# Shaping a minibinder against a bacterial PD(D/E)XK endonuclease domain-containing protein

The target is a bacterial PD(D/E)XK endonuclease domain-containing protein: MGNIGLYYVSYRLSQLGWNVMPTARNAKGIDLIAYSLEGPSYVGIQVKSLSKRNAVPLGTNLNKITGDYWVIVYRVVDNPVAFVMTPNEVKQLATRTERSNRVSYWLEPKHYDVDQFRGVWCRIKAQ

The starting design is a 65-residue minibinder: NDEDTEEFVSRFLMDLLENKGVSPKKAVKFVLKVAKRLGFDMKEAKKEALKVLKEFLKEKKKKNQ

Predicted starting complex, target first:
């Protein structure tokens, strides 16, 4: 578990009162479970950690983008900045590229590094 | 994968039982609810939950001697 981003997101969620449980080996595309014993309720969170302000690779099939929330953190080592999104928002904002008949999807910084998502931890709610 | 299911269930259930003080019935119910939502193999999840609960209760009886 050398992923500074997971620790950072866990810390911020804990500050808000969530209980946080990392999943083993990114089980089912989810890195963290945040939960509350009051309901009880939970959310599944995928964390994408980047050293710099870069595009996030989304693979070749957008239907594999699942979970309840996606949190992107860049500059994870020294000056982390987080963006709280949903899988639907990630898929809607994905950029499709095609080279030599190969299709891939990317989430570009111009689409995720915006006020709507930046540091808005309160977006994370159990349904 | 059975190992992912077992690891998830055992870690989560033990955290609820040991660290959060959740009753055995409530803890198992919640862990299995989450496992189902995440798409784990529910046959394996239930098997592991029962195994973990048996060991927890055995250790609790040992402390009450």
């Amino acid at each position: 578990m050398g992923n500074i981003g997971l620790y950072y997101v866990s810390y911020r969620l804990s500050q808000l009162g969530w209980n946080v449980m990392p999943t083993a080996r990114n089980a089912k595309g989810i890195d963290l479970i945040a939960y509350s014993l009051e309901g009880p309720s939970y959310v599944g969170i995928q964390v994408k950690s980047l050293s710099k302000r870069n595009a996030v690779p989304l693979g070749t099939n957008l239907n594999k983008i699942t979970g309840d929330y996606w949190v992107i953190v860049y500059r994870v080592v020294d000056n982390p900045v987080a963006f709280v999104m949903t899988p639907n928002e990630v898929k809607q904002l994905a950029t499709r590229t095609e080279r030599s008949n190969r299709v891939s999807y990317w989430l570009e910084p111009k689409h995720y590094d915006v006020d709507q998502f930046r540091g808005v931890w309160c977006r994370i709610k159990a349904q | 994968n059975d190992e992912d299911t077992e690891e998830f269930v055992s870690r989560f259930l033990m955290d609820l039982l040991e660290n959060k003080g959740v009753s055995p019935k409530k803890a198992v119910k919640f862990v299995l609810k989450v496992a189902k939502r995440l798409g784990f193999d529910m046959k394996e999840a239930k098997k592991e939950a029962l195994k973990v609960l048996k060991e927890f209760l055995k250790e609790k009886k040992k402390k009450n001697q």

Every structure and every effect on binding described here comes from computation rather than measurement.

## The first helix and its neighbours

What happens when the binder takes N19H, at the end of its first helix? The predicted effect is positive. The asparagine has no lasting partner on the target, whereas the histidine rests against the target's N19 and L37 and hydrogen-bonds to its Y35. A ring that offers both a flat surface and polar atoms plausibly suits this mixed patch. Farther along the helix, binder F8 and F12 also gain contact with target I33. The edit is kept in the parent sequence, the running best on which each step is built and against which it is judged.

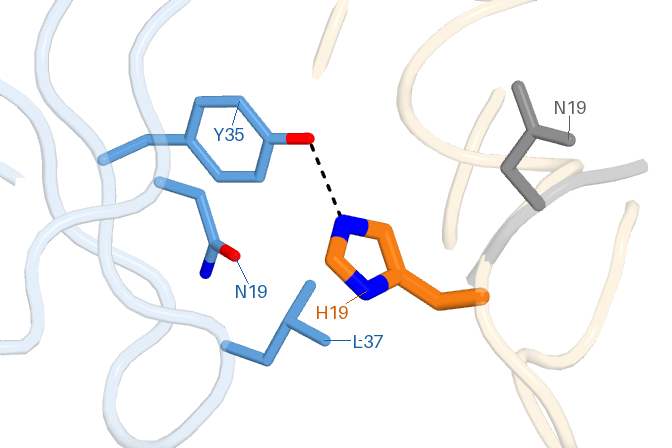
Binder edit N19H, with the old side chain in gray, the new one in orange, and target N19, Y35 and L37 in blue. In every panel, a dashed line is a polar contact in that particular model; some don't hold up in repeat predictions, and the text doesn't count them.

How does the binder fare with R11M, F12T and F30Q together? It is predicted to bind far worse, and the edits are dropped. In the parent sequence, R11 touches target A24, F12 lies against target M21, I33 and Y35, and F30, on the second helix, covers target Y35, P40, S41 and Y42. The variant cannot be placed reliably on the target. Trading aromatic rings for smaller polar groups probably removes important hydrophobic contact, though this step cannot divide the blame.

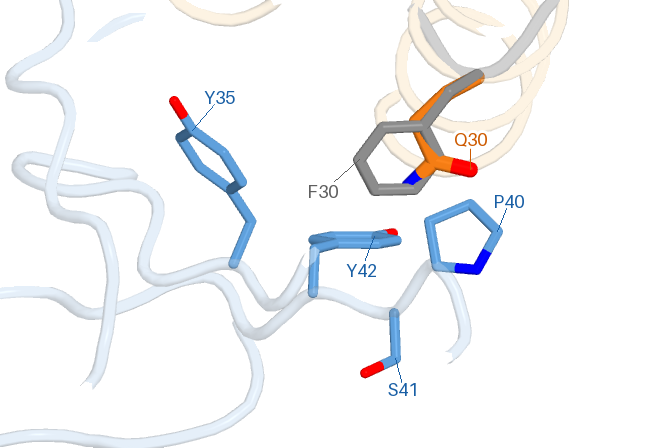
Binder edit F30Q, laid onto the parent's pose beside target Y35, P40, S41 and Y42.

Does it matter if E6I puts a hydrophobic side chain in place of an acid on the first helix? Predicted binding stays about the same. Neither glutamate nor isoleucine engages the target consistently from this position, so the added hydrophobic surface seems to have nothing to bury itself against. The parent sequence keeps E6.

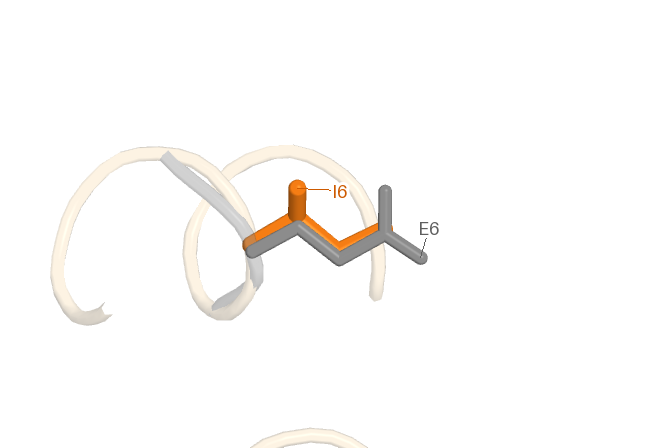
Binder edit E6I, with no target residue near enough to be drawn.

What if F8Q, F12Y and F40Q make three binder phenylalanines more polar? The predicted effect is strongly negative. Position 8 leaves target T23 and I33 for a hydrogen bond to the backbone of target A24. Binder Y12 bonds to the backbone of target M21 and P22 but loses target Y35, and position 40 exchanges contact with target A27 and K28 for a bond to N26. The whole binder also shifts. The new hydrogen bonds apparently fail to make up for the disturbed nonpolar contacts, and none of the edits is retained.

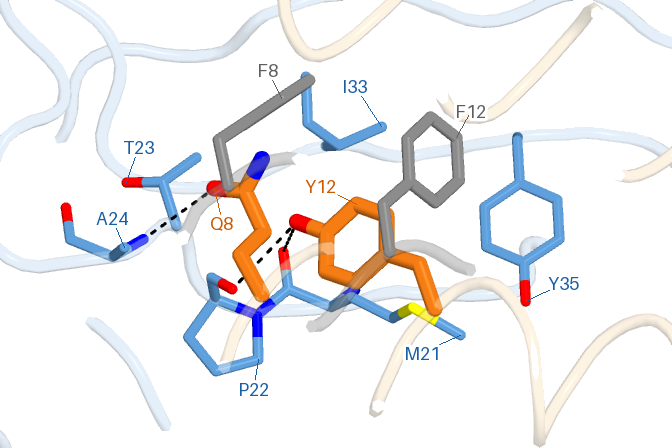
Binder edits F12Y and F8Q near target M21, P22, T23, A24, I33 and Y35.

## Both helices against the target's strands

What does F30I do on its own? It is predicted to diminish binding sharply. The binder's phenylalanine spreads across target Y35, P40, S41 and Y42, and with isoleucine no dependable bound arrangement emerges. Both side chains are hydrophobic, so the likely difference is shape: a short, branched group cannot span this surface as a flat ring does. F30 stays.

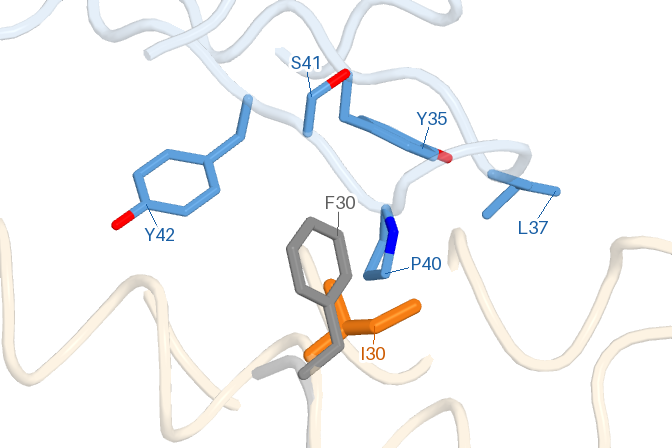
Binder edit F30I with target Y35, L37, P40, S41 and Y42.

How much changes when E7D shortens an acid on the first helix by one carbon? The predicted effect is essentially neutral. Glutamate leans on target A24, while aspartate only grazes target T23 and A24. That contact appears to contribute little, and the parent sequence remains as it is.

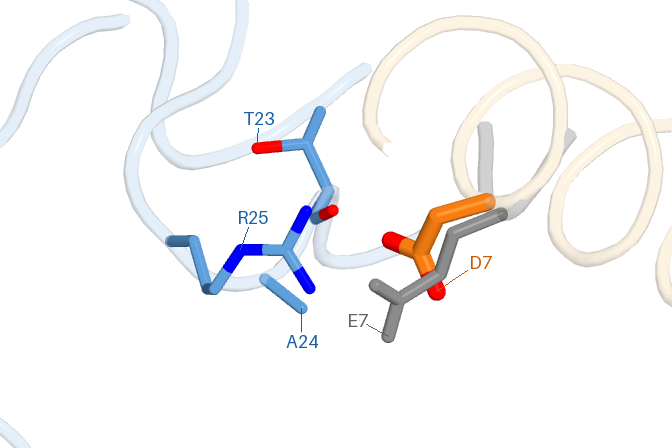
Binder edit E7D beside target T23, A24 and R25.

And what about V34S, on the second helix? This variant is predicted to bind much worse and is set aside. Valine sits against the ring of target Y42, but the serine variant has no trustworthy placement from which to read contacts. Serine is smaller and polar, so it may leave a gap and put a hydroxyl where a nonpolar surface is needed.

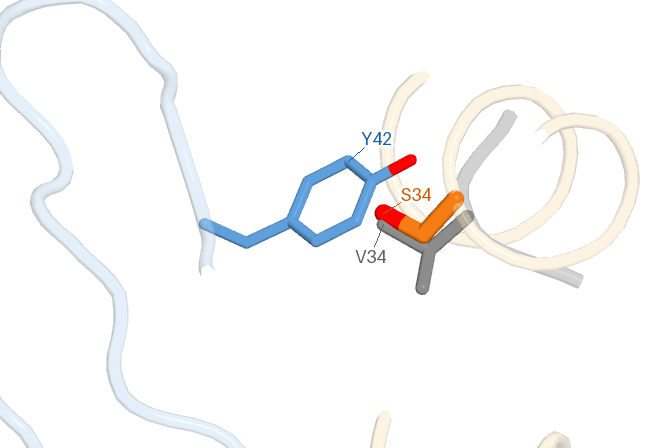
Binder edit V34S next to target Y42.

What follows when L16M swaps a branched side chain for a more flexible one? There is little predicted change in binding. Methionine meets target Y35 just as leucine does. Elsewhere, binder L38 gains target I30, while a few contacts fade, including that of binder F30 with target Y35. Position 16 seems to tolerate another hydrophobic residue of similar size, but the edit is not carried forward.

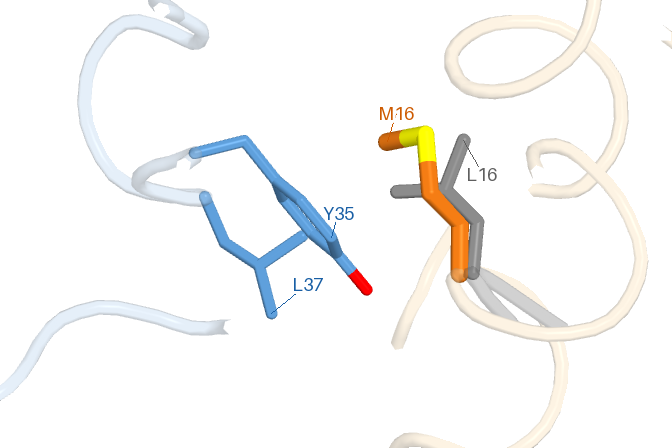
Binder edit L16M near target Y35 and L37.

How does the second helix respond to V34E, R37L and L38G? Together they are predicted to diminish binding greatly, and all are discarded. In the parent sequence, V34 and R37 both lie against target Y42, while L38 skims target K28, I33 and Y42. The variant's position on the target is too uncertain to describe. A charge at a nonpolar contact could be responsible, as could the loss of arginine or a glycine that loosens the helix.

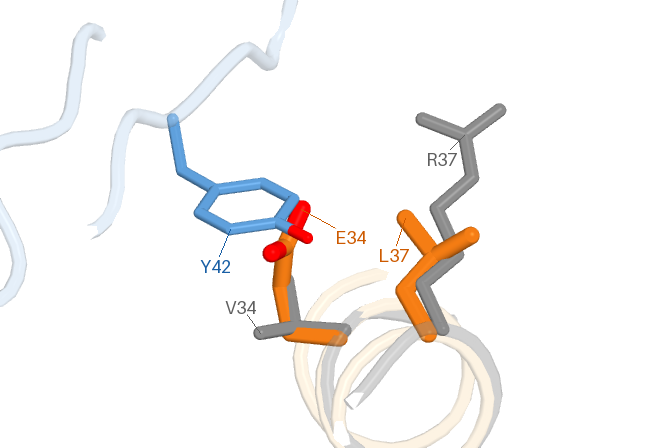
Binder edits V34E and R37L, superimposed on the parent's pose by target Y42.

What does the larger ring of F30W bring? Its predicted effect is strongly negative. Phenylalanine's fit across target Y35, P40, S41 and Y42 gives way to a complex that cannot be modelled with confidence. Tryptophan is still aromatic, so its bulk is the likely problem. Read alongside F30I, this suggests a site sensitive to both size and shape, and the parent sequence keeps phenylalanine.

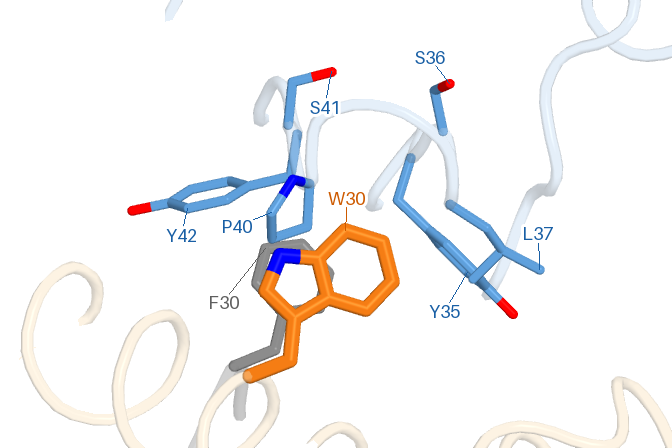
Binder edit F30W among target Y35, S36, L37, P40, S41 and Y42.

Where do D2N, L16I and R37Y take the design? The combination is predicted to boost binding. Binder position 2 has no regular target partner before or after, and I16 keeps target Y35 while adding target L37. Position 37 changes most. Arginine rests on target Y42, whereas tyrosine also reaches target I30, I33 and G44, and hydrogen-bonds to the G44 backbone and to target D68.

A hydrophobic ring tipped with a hydroxyl seems well matched to a nonpolar surface with polar partners at its edge. That makes R37Y an appealing explanation, although no variant isolates it. All three edits join N19H in the parent sequence.

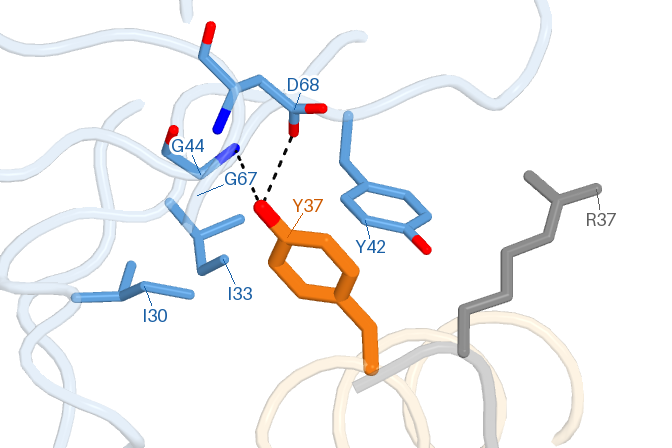
Binder edit R37Y with target I30, I33, Y42, G44, G67 and D68.

What comes of applying R11Q, F12M and L38E to this new parent sequence? The result is predicted to bind far worse and is not kept. Before the edits, binder R11 contacts target M21 and bonds to the backbone of P22 and T23, binder F12 covers target M21 and Y35, and binder L38 nestles among target T23, A27, I30 and I33. Afterwards, there is no reliable placement. Burying glutamate in leucine's largely nonpolar setting is probably costly, but the other edits may matter too.

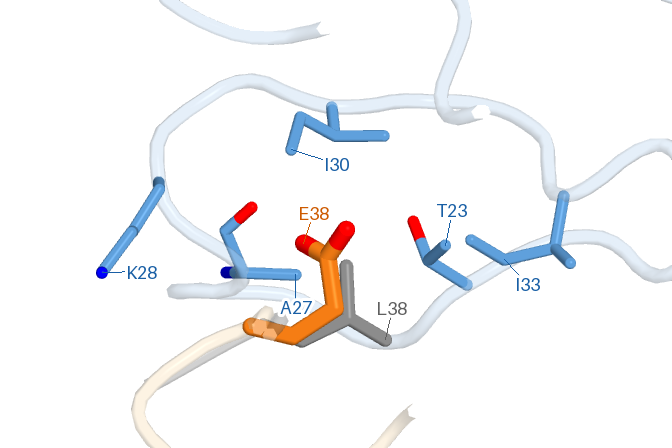
Binder edit L38E, overlaid on the parent's pose near target T23, A27, K28, I30 and I33.

How does F30I behave now that the binder carries I16 and Y37? The predicted effect is negative again, though less severe. Isoleucine retains only target P40 from a patch that also includes target Y35, L37, S41 and Y42. Nearby, binder I16 loses target L37, and binder K33 loses target Y42. The improved interface may cushion the edit, but the ring's broad coverage still appears valuable, and F30 remains.

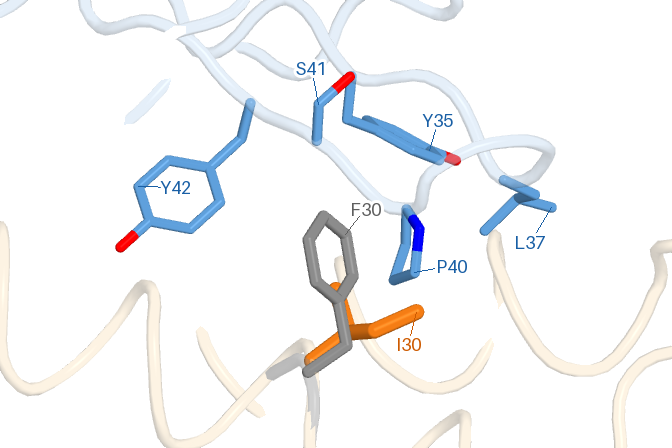
Binder edit F30I in the updated parent sequence, beside target Y35, L37, P40, S41 and Y42.

## The second helix and the loop beyond it

What is the combined effect of F8Y, K33R and F40K? They are predicted to diminish binding, so the parent sequence stands. The ring at binder position 8 moves from target T23 to M21. Binder R33 keeps lysine's contact with target Y42 and adds a bond to the backbone of target P40. Binder F40 brushes the target loop from A24 to A27, whereas K40 brushes only R25. Hydrogen bonds from binder D4 to target N26 and from binder R11 to the target T23 backbone also disappear. Losses along this loop may outweigh the gains elsewhere.

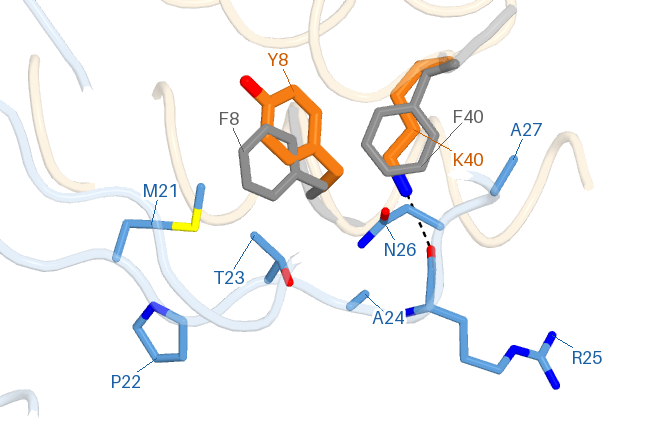
Binder edits F8Y and F40K along the target stretch from M21 to A27.

What does a single added hydroxyl do in F40Y? It is predicted to boost binding. Where phenylalanine makes only glancing contact, tyrosine settles against target A27 and hydrogen-bonds to the backbone of target A24 and R25. Binder D4 also gains a salt bridge with target R25, although binder D15 loses its bond to target Y35. The hydroxyl probably anchors the ring to the loop's exposed backbone, a pairing of features that neither glutamine nor lysine offers. Y40 enters the parent sequence.

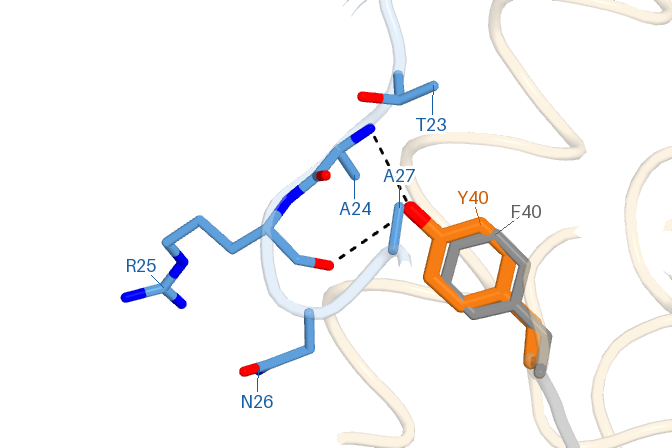
Binder edit F40Y beside target T23, A24, R25, N26 and A27.

And what does a single added carbon do in V34L? The predicted effect is strongly negative. Leucine touches target I33 and Y42, just as valine does. Elsewhere, binder F8 loses target T23, while binder F12 gains target I33 and binder Y40 gains target N26. These contacts do not explain so large a drop. Since serine also fares badly here, the position may need valine's particular size as well as its hydrophobicity. V34 is retained.

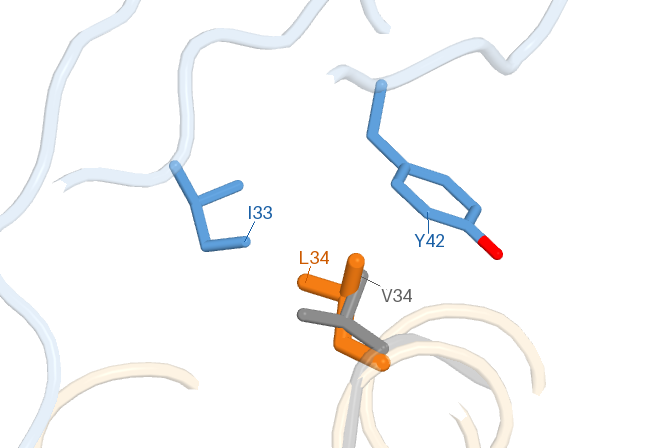
Binder edit V34L against target I33 and Y42.

How do I16R, F30L and L38I work out as a set? The variant is predicted to bind much worse and is left behind. Binder R16 keeps contact with target Y35 and adds a bond to the backbone of target L37. Binder L30, like isoleucine before it, holds on to only target P40. Binder I38 keeps target T23 and I33 but exchanges target A27 and I30 for N26. Reduced coverage at position 30 is a plausible cause, given the single edits there, though its share cannot be separated.

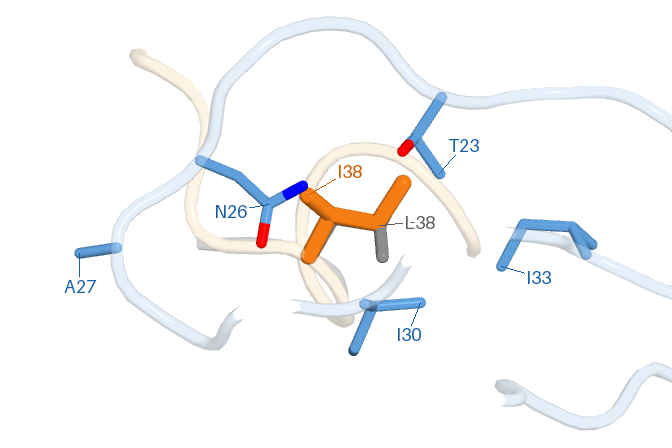
Binder edit L38I among target T23, N26, A27, I30 and I33.

What happens with the new rings of F8H, K33F and Y37H? They are predicted to diminish binding severely, and the parent sequence is unchanged. There, F8 meets target T23, K33 lies along target Y42, and Y37 combines broad nonpolar contact with bonds to target G44 and D68. The variant yields no credible bound structure. Histidine is shorter and more polar than tyrosine and may miss those partners, but any of the edits could contribute.

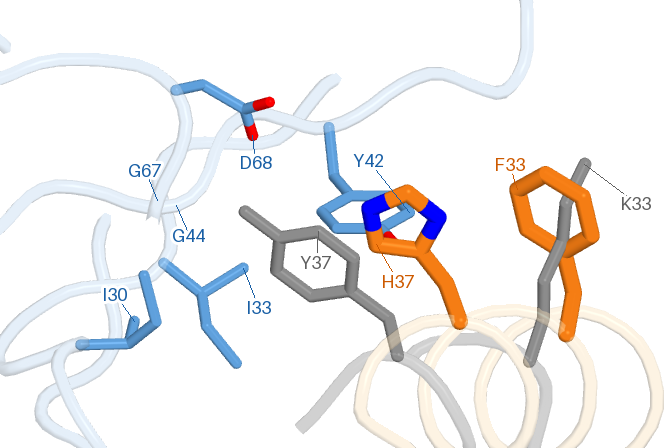
Binder edits Y37H and K33F near target I30, I33, Y42, G44, G67 and D68.

## The whole interface

The best design carries D2N, L16I, N19H, R37Y and F40Y. It has a confidently modelled interface and is predicted to bind far better than the starting design.

Its sequence is: NNEDTEEFVSRFLMDILEHKGVSPKKAVKFVLKVAKYLGYDMKEAKKEALKVLKEFLKEKKKKNQ

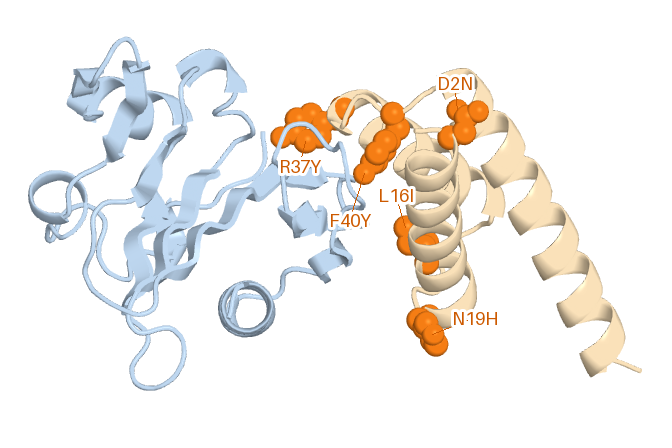
The final complex, with the target in pale blue, the binder in pale orange, and side chains that differ from the start as orange spheres.

So what does this target want from a binder? The predictions favor a closely fitted hydrophobic core over the target's M21, I33, Y35 and Y42. Single edits make the clearest case for phenylalanine at binder position 30 and valine at 34. Combined edits suggest keeping F8, F12 and L38 too, with a medium-sized hydrophobic residue at 16.

Around that core, they favor rings that can hydrogen-bond: tyrosine at binder position 37, reaching target G44 and D68, and tyrosine at 40, reaching the backbone of target A24 and R25. Histidine at binder position 19 helps when introduced, although its contacts do not persist in the final model. Binder D4 and R11 supply further polar links to the target, while the edits tried at positions 6 and 7 make little difference.

The predictions argue against polar or charged replacements in the core, against giving up nonpolar contact merely to add hydrogen bonds, and against resizing positions 30 and 34, even with side chains that look conservative.